Interviewer: A greasy isoleucine sits in a loop just past a histidine and two glutamates on our target, a histidine phosphatase family protein from an Alphaproteobacteria bacterium.

The target reads: MKRLFLLRHAKASREEPGLNDRDRPLAERGRNDAARIGRLLHEEIYIPDTILCSTSVRTRETLELILPELSARPIVQYRSELYLAAAETILAAVRGARHEAGALMIVGHNPGLEDCARELVREPTGRRIRKRYATMTEKFPTCALAVIDFDVEHWSGVAANGGELEFFVRPKDLRDTQA

The starting minibinder, 63 residues long, reads: MLSEEELDRLFEEAFEEMREEYKDRRGRRKYAHAFLRRVLRESGRPQAFFYNFFRRLGRVVNQ

Predicted complex (target, then binder):
């Protein structure tokens, strides 16, 4: 059994003259949303042991705001190929993860991240998770988190429709609920 | 370093404690985090070793 967390970076600031896209920082709302996702991971006992993070400022800052909230410290690797990566590149990174990683998080960008989630998750049969599935397939906004379980022994066995959606949340879902 | 058998016992005791003494999710959450921190500190094993244990812990918390 392997667990995959797909996290889209939080809301970034608007473009500014002389600032490369890679260097755009988080907006204030994005910082607040990232902290909320960190608290959710803590509260739900969602504990990645390995994190692969895009090298952009907005993905790094999202992760920096999440890390203090985690119950245990993961191995973190910054991967330049994850910057604006297509779904196939994200999936290759997932399939190449070490066997010892049981709970892997990807911090990345759309559309590749949402396309990867849609490709991997099979349609659920349970009523409760069916709503989360529908929400995920409709939109994967900034700072959204998908938690996907795979009944595989190795990450190389991760395949299309092989994942069961365990959880999906958007930052607006957290602003509407008690912490 | 705690053996797998010792860890199994510790987690089963923690699950029973949460079910018997903590009737709401908030109380179980607080207990689980204190227990998790202690196990990581005292076990002598890396975090990745505990993935299946932590997944089970999360299920009991969210019952």

How do they meet?

Designer: Binder helices 2 and 3 lie against that residue, target Ile45, and the surrounding loops. The structures here are computed, and each swap's effect is judged from the predicted interface rather than measured. Each step edits the template, the best design so far.

Interviewer: What does H33Y/R37F/Q47H/F54N do?

Designer: It ranks worse, with no reliable placement on the target. In the template, binder His33 and Gln47 hydrogen-bond to the target backbone, and binder Phe54 rests on target Ile47. Disturbing any of these could be responsible.

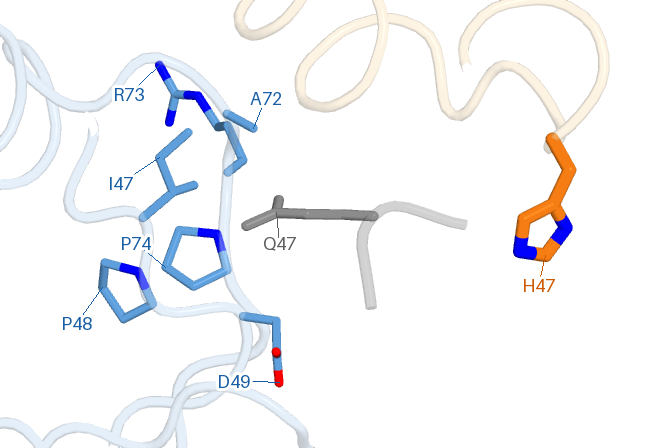
Q47H, overlaid on the template's pose near target Pro48, Asp49 and Arg73, with the old side chain gray, the new orange and target residues blue. The close-ups each come from a single predicted structure, whose polar contacts are dashed; the text follows the consensus of the predictions, so the two can differ.

Interviewer: And R26V/L40Y/Q47N?

Designer: Predicted binding is weaker, and the pose is uncertain. Binder Arg26 and Leu40 only graze the target, whereas binder Gln47 bonds to the backbone of target Pro48 and Arg73. Asparagine may fall short there, or the new tyrosine may crowd target Ala72.

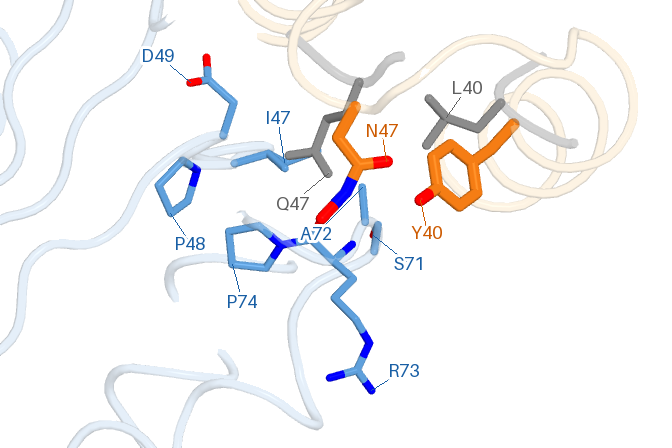
Q47N/L40Y beside target Pro48, Ala72 and Arg73.

Interviewer: What about Y51V alone?

Designer: It ranks better and becomes the template. The binder's tyrosine lies against target Met1 and Gly102, while valine settles on Gly102 and Ala103. Binder Leu36 gains target Ile45, and binder Arg55 forms a salt bridge with target Asp149, though the bond to target Arg73 goes. Valine may let the helices seat more comfortably.

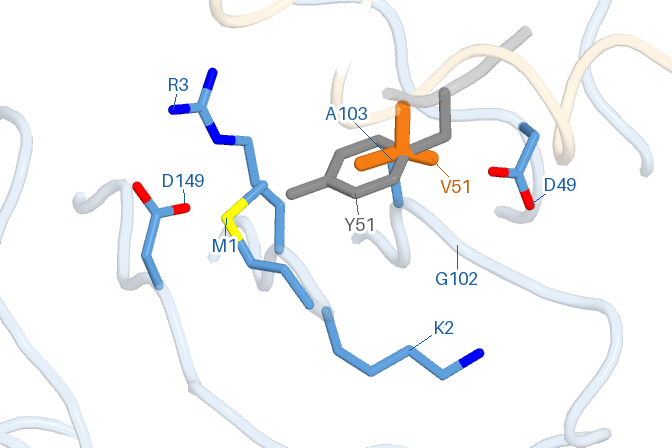
Y51V among target Met1, Gly102, Ala103 and Asp149.

Interviewer: How does R25K/H33N/R55Y fare?

Designer: It ranks far worse. It replaces binder His33, which bonds to target His42 and Ser71, and removes the salt bridge to target Asp149. Without a trustworthy pose, the contacts cannot tell us which change matters.

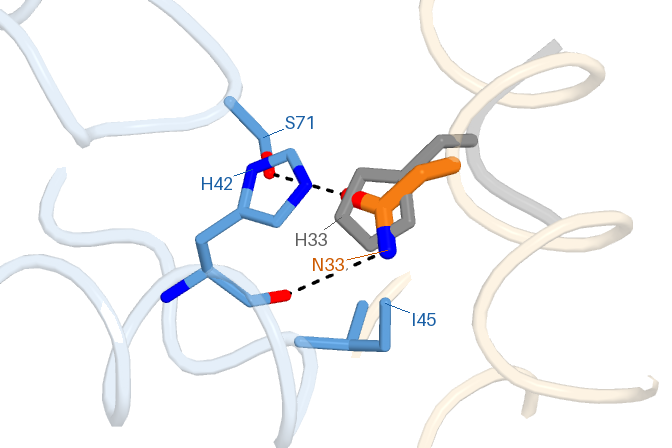
H33N near target His42, Ile45 and Ser71.

Interviewer: Take Q47V/V51L/V61Y.

Designer: Predicted binding is much weaker, with no settled arrangement. Valine cannot make binder Gln47's side-chain bond to the backbone of target Pro48. The other swaps add bulk near target Gly102 and Ile45, so poor fit is also possible.

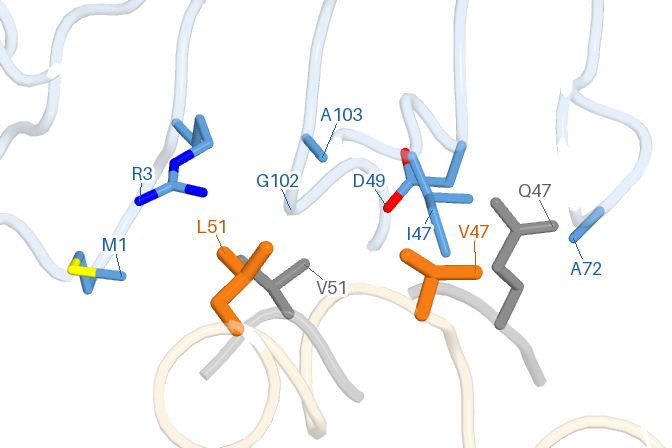
V51L/Q47V near target Asp49, Ala72, Gly102 and Ala103.

Interviewer: What happens with E20R/R37K/N62R?

Designer: This step ranks far better, and all three swaps carry forward. Binder Asn62 offers just a hydrogen bond to target Glu44. Arginine bonds to that residue's backbone, lies against target Tyr46, and forms salt bridges with target Glu44 and Glu166. A long, positive side chain suits this acidic patch. Binder Arg20 and Lys37 make no lasting contact, but the step doesn't isolate any swap's share.

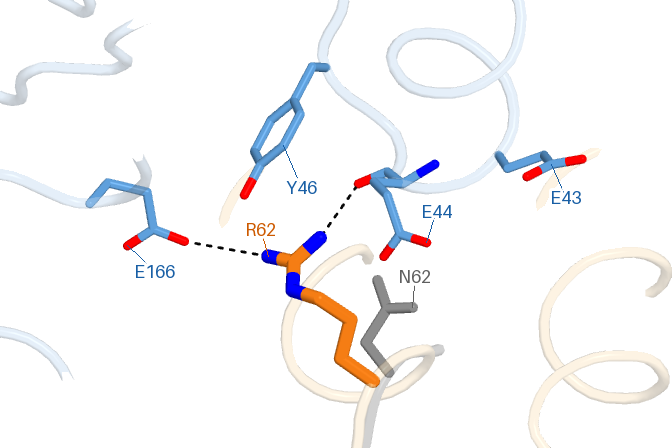
N62R beside target Glu44, Tyr46 and Glu166.

Interviewer: And R25K/Q47A/V51F?

Designer: Predicted binding is stronger, giving a new template. Binder Phe51 keeps valine's contacts with target Met1, Gly102 and Ala103 and extends to Lys2 and Arg3. That suggests a ring can fit here, and that the original tyrosine's hydroxyl may be a drawback. Binder Ala47 gives up the bond to target Pro48, so that bond appears dispensable in this setting. Binder Lys25, like the arginine, only brushes target Glu44.

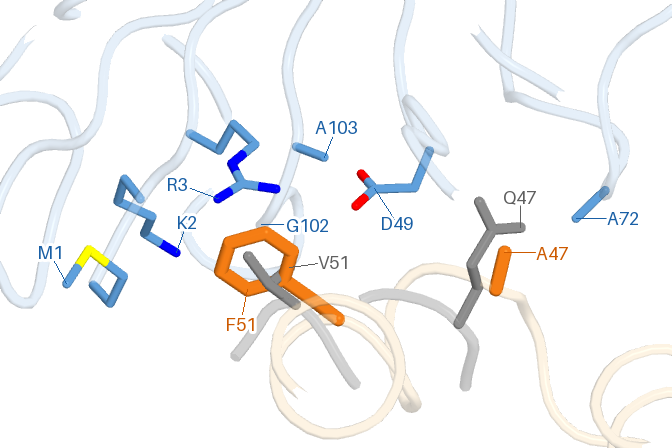
V51F/Q47A with target Met1, Lys2, Arg3, Asp49 and Gly102.

Interviewer: What comes of E21D/R29A/H33N/R55Y?

Designer: It ranks better and takes over as template. Binder Ala29 stays against target Glu43 but loses arginine's salt bridge to Glu44. Binder Asn33 keeps histidine's bonds to target His42 and adds one to Ser71, while releasing Glu43 and Ile45. Binder Tyr55 still covers target Met1 and Arg3 and now hydrogen-bonds to Asp149. Binder Asp21 stays clear of the target.

Meanwhile binder Ala32, Leu36 and Leu57 close around target Ile45, perhaps because smaller side chains let helix 2 approach. This design contains all of R25K/H33N/R55Y, which ranks far worse on the earlier template, so the surrounding sequence matters.

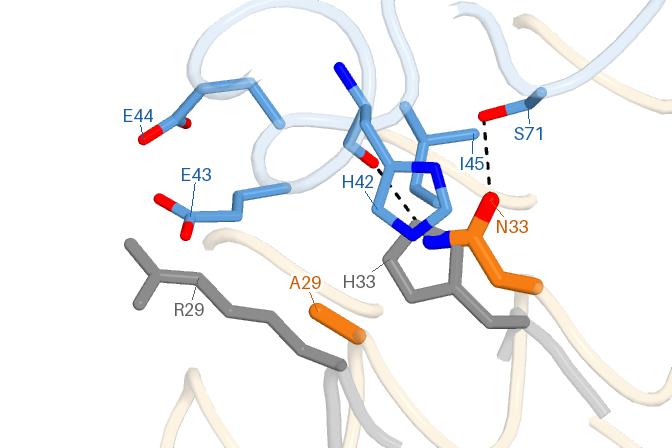
H33N/R29A alongside target His42, Glu43, Glu44, Ile45 and Ser71.

Interviewer: How about A32N/Y55H/L57I/V61T?

Designer: Much weaker binding is predicted, and no dependable pose emerges. Binder Ala32, Leu57 and Val61 all touch target Ile45 in the template, so added polarity and altered branching may spoil that nonpolar cluster. Histidine might also fail to reach target Asp149 as tyrosine does.

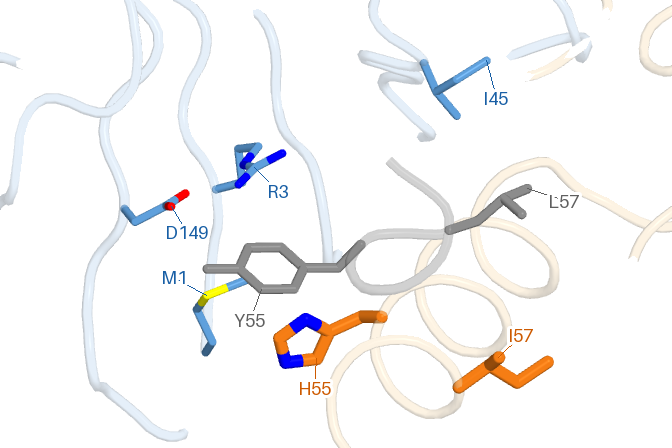
Y55H/L57I near target Met1, Arg3, Ile45 and Asp149.

Interviewer: What does A32E/A47E/V61R/R62E give?

Designer: A design that ranks far worse and cannot be placed with confidence. Charges replace the binder's Ala32 and Val61 against target Ile45, while other new glutamates would face target Asp49, Glu44 and Glu166. Both charge burial and repulsion are plausible costs.

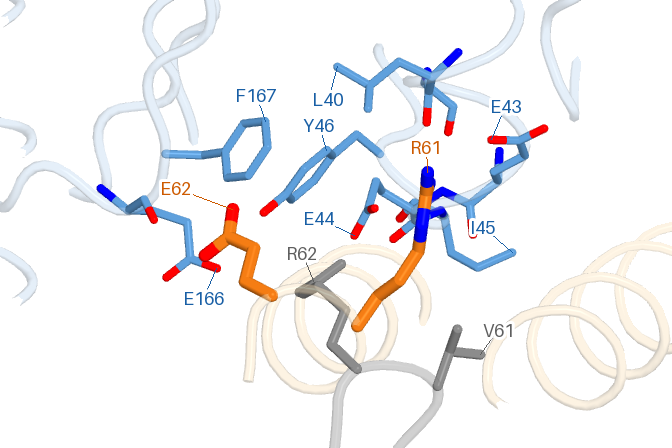
R62E/V61R, overlaid on the template's pose, near target Glu44, Ile45, Tyr46 and Glu166.

Interviewer: And R62K by itself?

Designer: It ranks about the same, so the template keeps arginine. Lysine retains the backbone bond to target Glu44 and the contact with Tyr46. It loses the salt bridge to target Glu166 but also escapes the like charge of target Arg3. Packing around target Ile45 thins, while binder Lys37 meets target Ser71. These changes may roughly cancel.

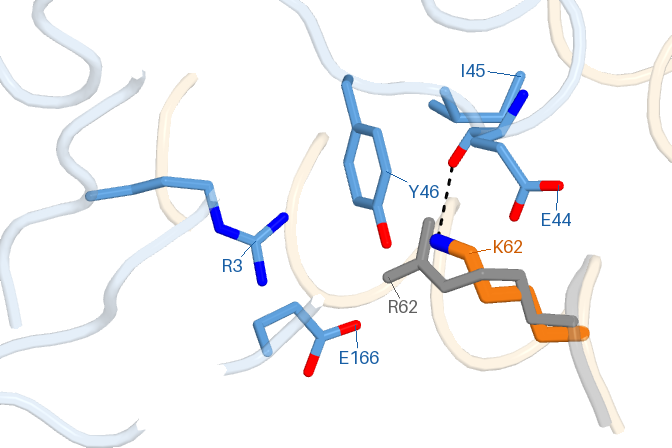
R62K with target Arg3, Glu44, Tyr46 and Glu166.

Interviewer: Where does L40E/A47M/F54L land?

Designer: Predicted binding is far weaker. Binder Met47 touches much more of the target than alanine does, and binder Glu40 stays on target Ala72 while adding a backbone bond to Arg73. However, binder Leu54 loses phenylalanine's hold on target Ile47, and binder Leu36 leaves target Ile45 and Ser71. The added contacts may not repay the lost central packing.

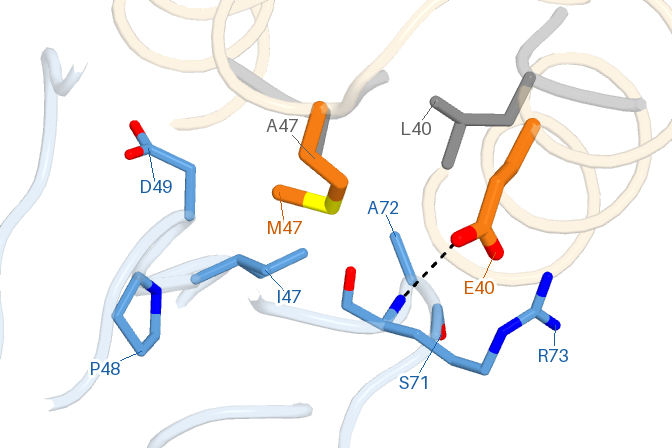
A47M/L40E beside target Ile47, Asp49, Ala72 and Arg73.

Interviewer: What about A32L/N33D/F54Q/L57H?

Designer: That ranks far worse, leaving the pose unresolved. Polar residues replace binder Phe54 and Leu57, which cover target Ile47 and Ile45 respectively. Leucine may crowd target Ile45, and aspartate lacks asparagine's ability to donate a bond to the backbone of target His42. Any of these could contribute.

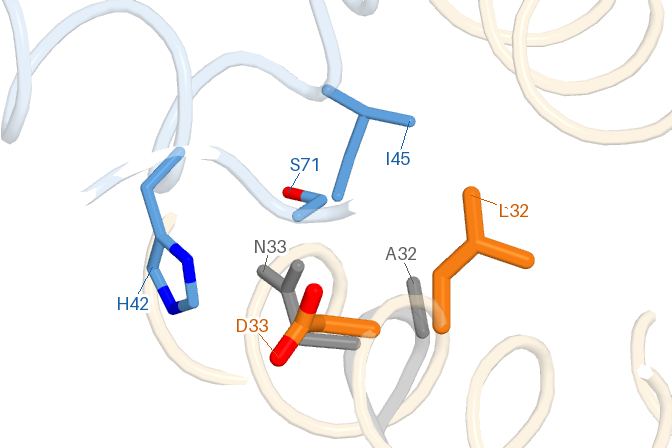
N33D/A32L, overlaid on the template's pose, near target His42, Ile45 and Ser71.

Interviewer: Consider K25R/A29V/L36V.

Designer: Predicted binding is essentially unchanged, and the template stays. Either positive residue at binder position 25 pairs with target Glu44, and binder Val29 meets target Glu43 as alanine does. Binder Val36 keeps target Ile47 but loses Ile45 and Ser71. Binder Asn33 and Lys37 now lean on that serine, possibly compensating.

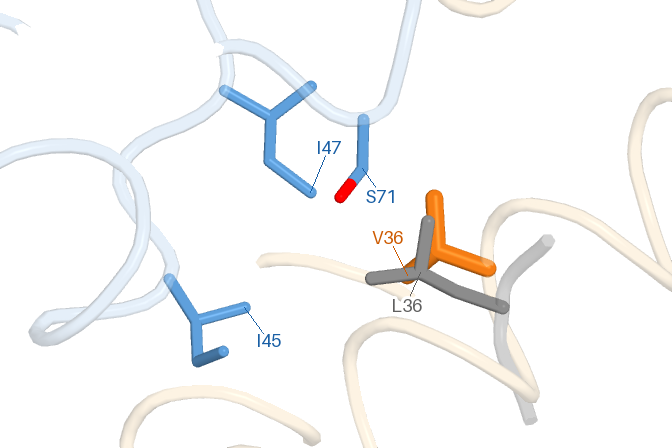
L36V near target Ile45, Ile47 and Ser71.

Interviewer: And N33D/L40I/F51Y/R62K?

Designer: It ranks far worse. Binder Asp33 loses the hydrogen bonds to target His42, binder Tyr51 leaves target Met1 and Lys2, and binder Lys62 merely rests on target Glu44. Binder Ile40 still meets target Ala72, but some packing on target Ile45 and the bond to Asp149 disappear. Since R62K alone is neutral, the other swaps or their combination probably carry the cost.

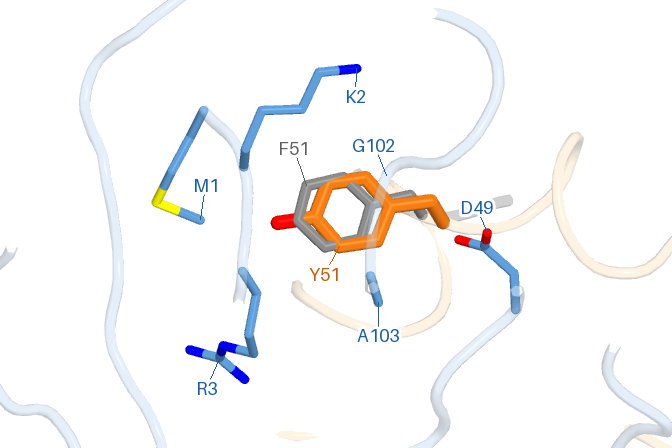
F51Y among target Met1, Lys2, Arg3, Gly102 and Ala103.

Interviewer: Which design is best overall?

Designer: The template produced by E21D/R29A/H33N/R55Y. It ranks far better than the start, has a confidently predicted interface, and altogether carries E20R/E21D/R25K/R29A/H33N/R37K/Q47A/Y51F/R55Y/N62R.

Its sequence is: MLSEEELDRLFEEAFEEMRRDYKDKRGRAKYANAFLKRVLRESGRPAAFFFNFFYRLGRVVRQ

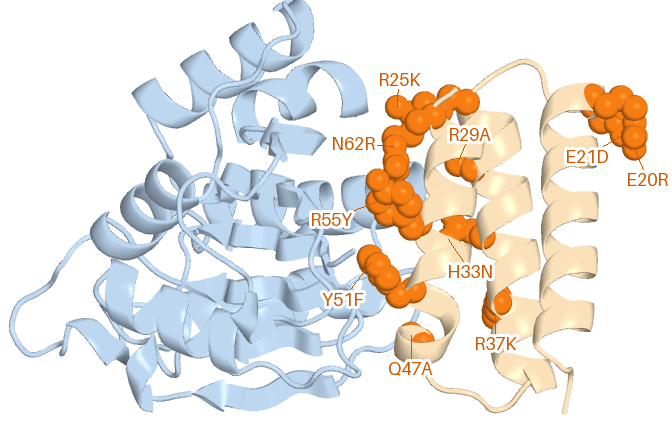
The final complex, with the target pale blue, the binder pale orange and side chains that differ from the start as orange spheres.

Interviewer: So what does this target want from a binder?

Designer: The predictions favor nonpolar cover for target Ile45 and Ile47, supplied by binder Ala32, Leu36, Phe54, Leu57 and Val61, with valine tolerated at 36. Beside that, they favor binder Phe51 against the target's first residues and Gly102 loop, and binder Tyr55 reaching target Asp149. For polar contacts, they favor a hydrogen-bond donor such as asparagine at binder position 33, facing target His42, and long positive side chains at binder positions 25 and 62, near target Glu44. Alanine suffices at binder positions 29 and 47.

They disfavor polar or charged groups against the two target isoleucines, acids at binder positions 33 and 62, tyrosine at 51, and loss of the ring at 54. Most of those warnings come from combined swaps, so each may depend on the rest of the binder.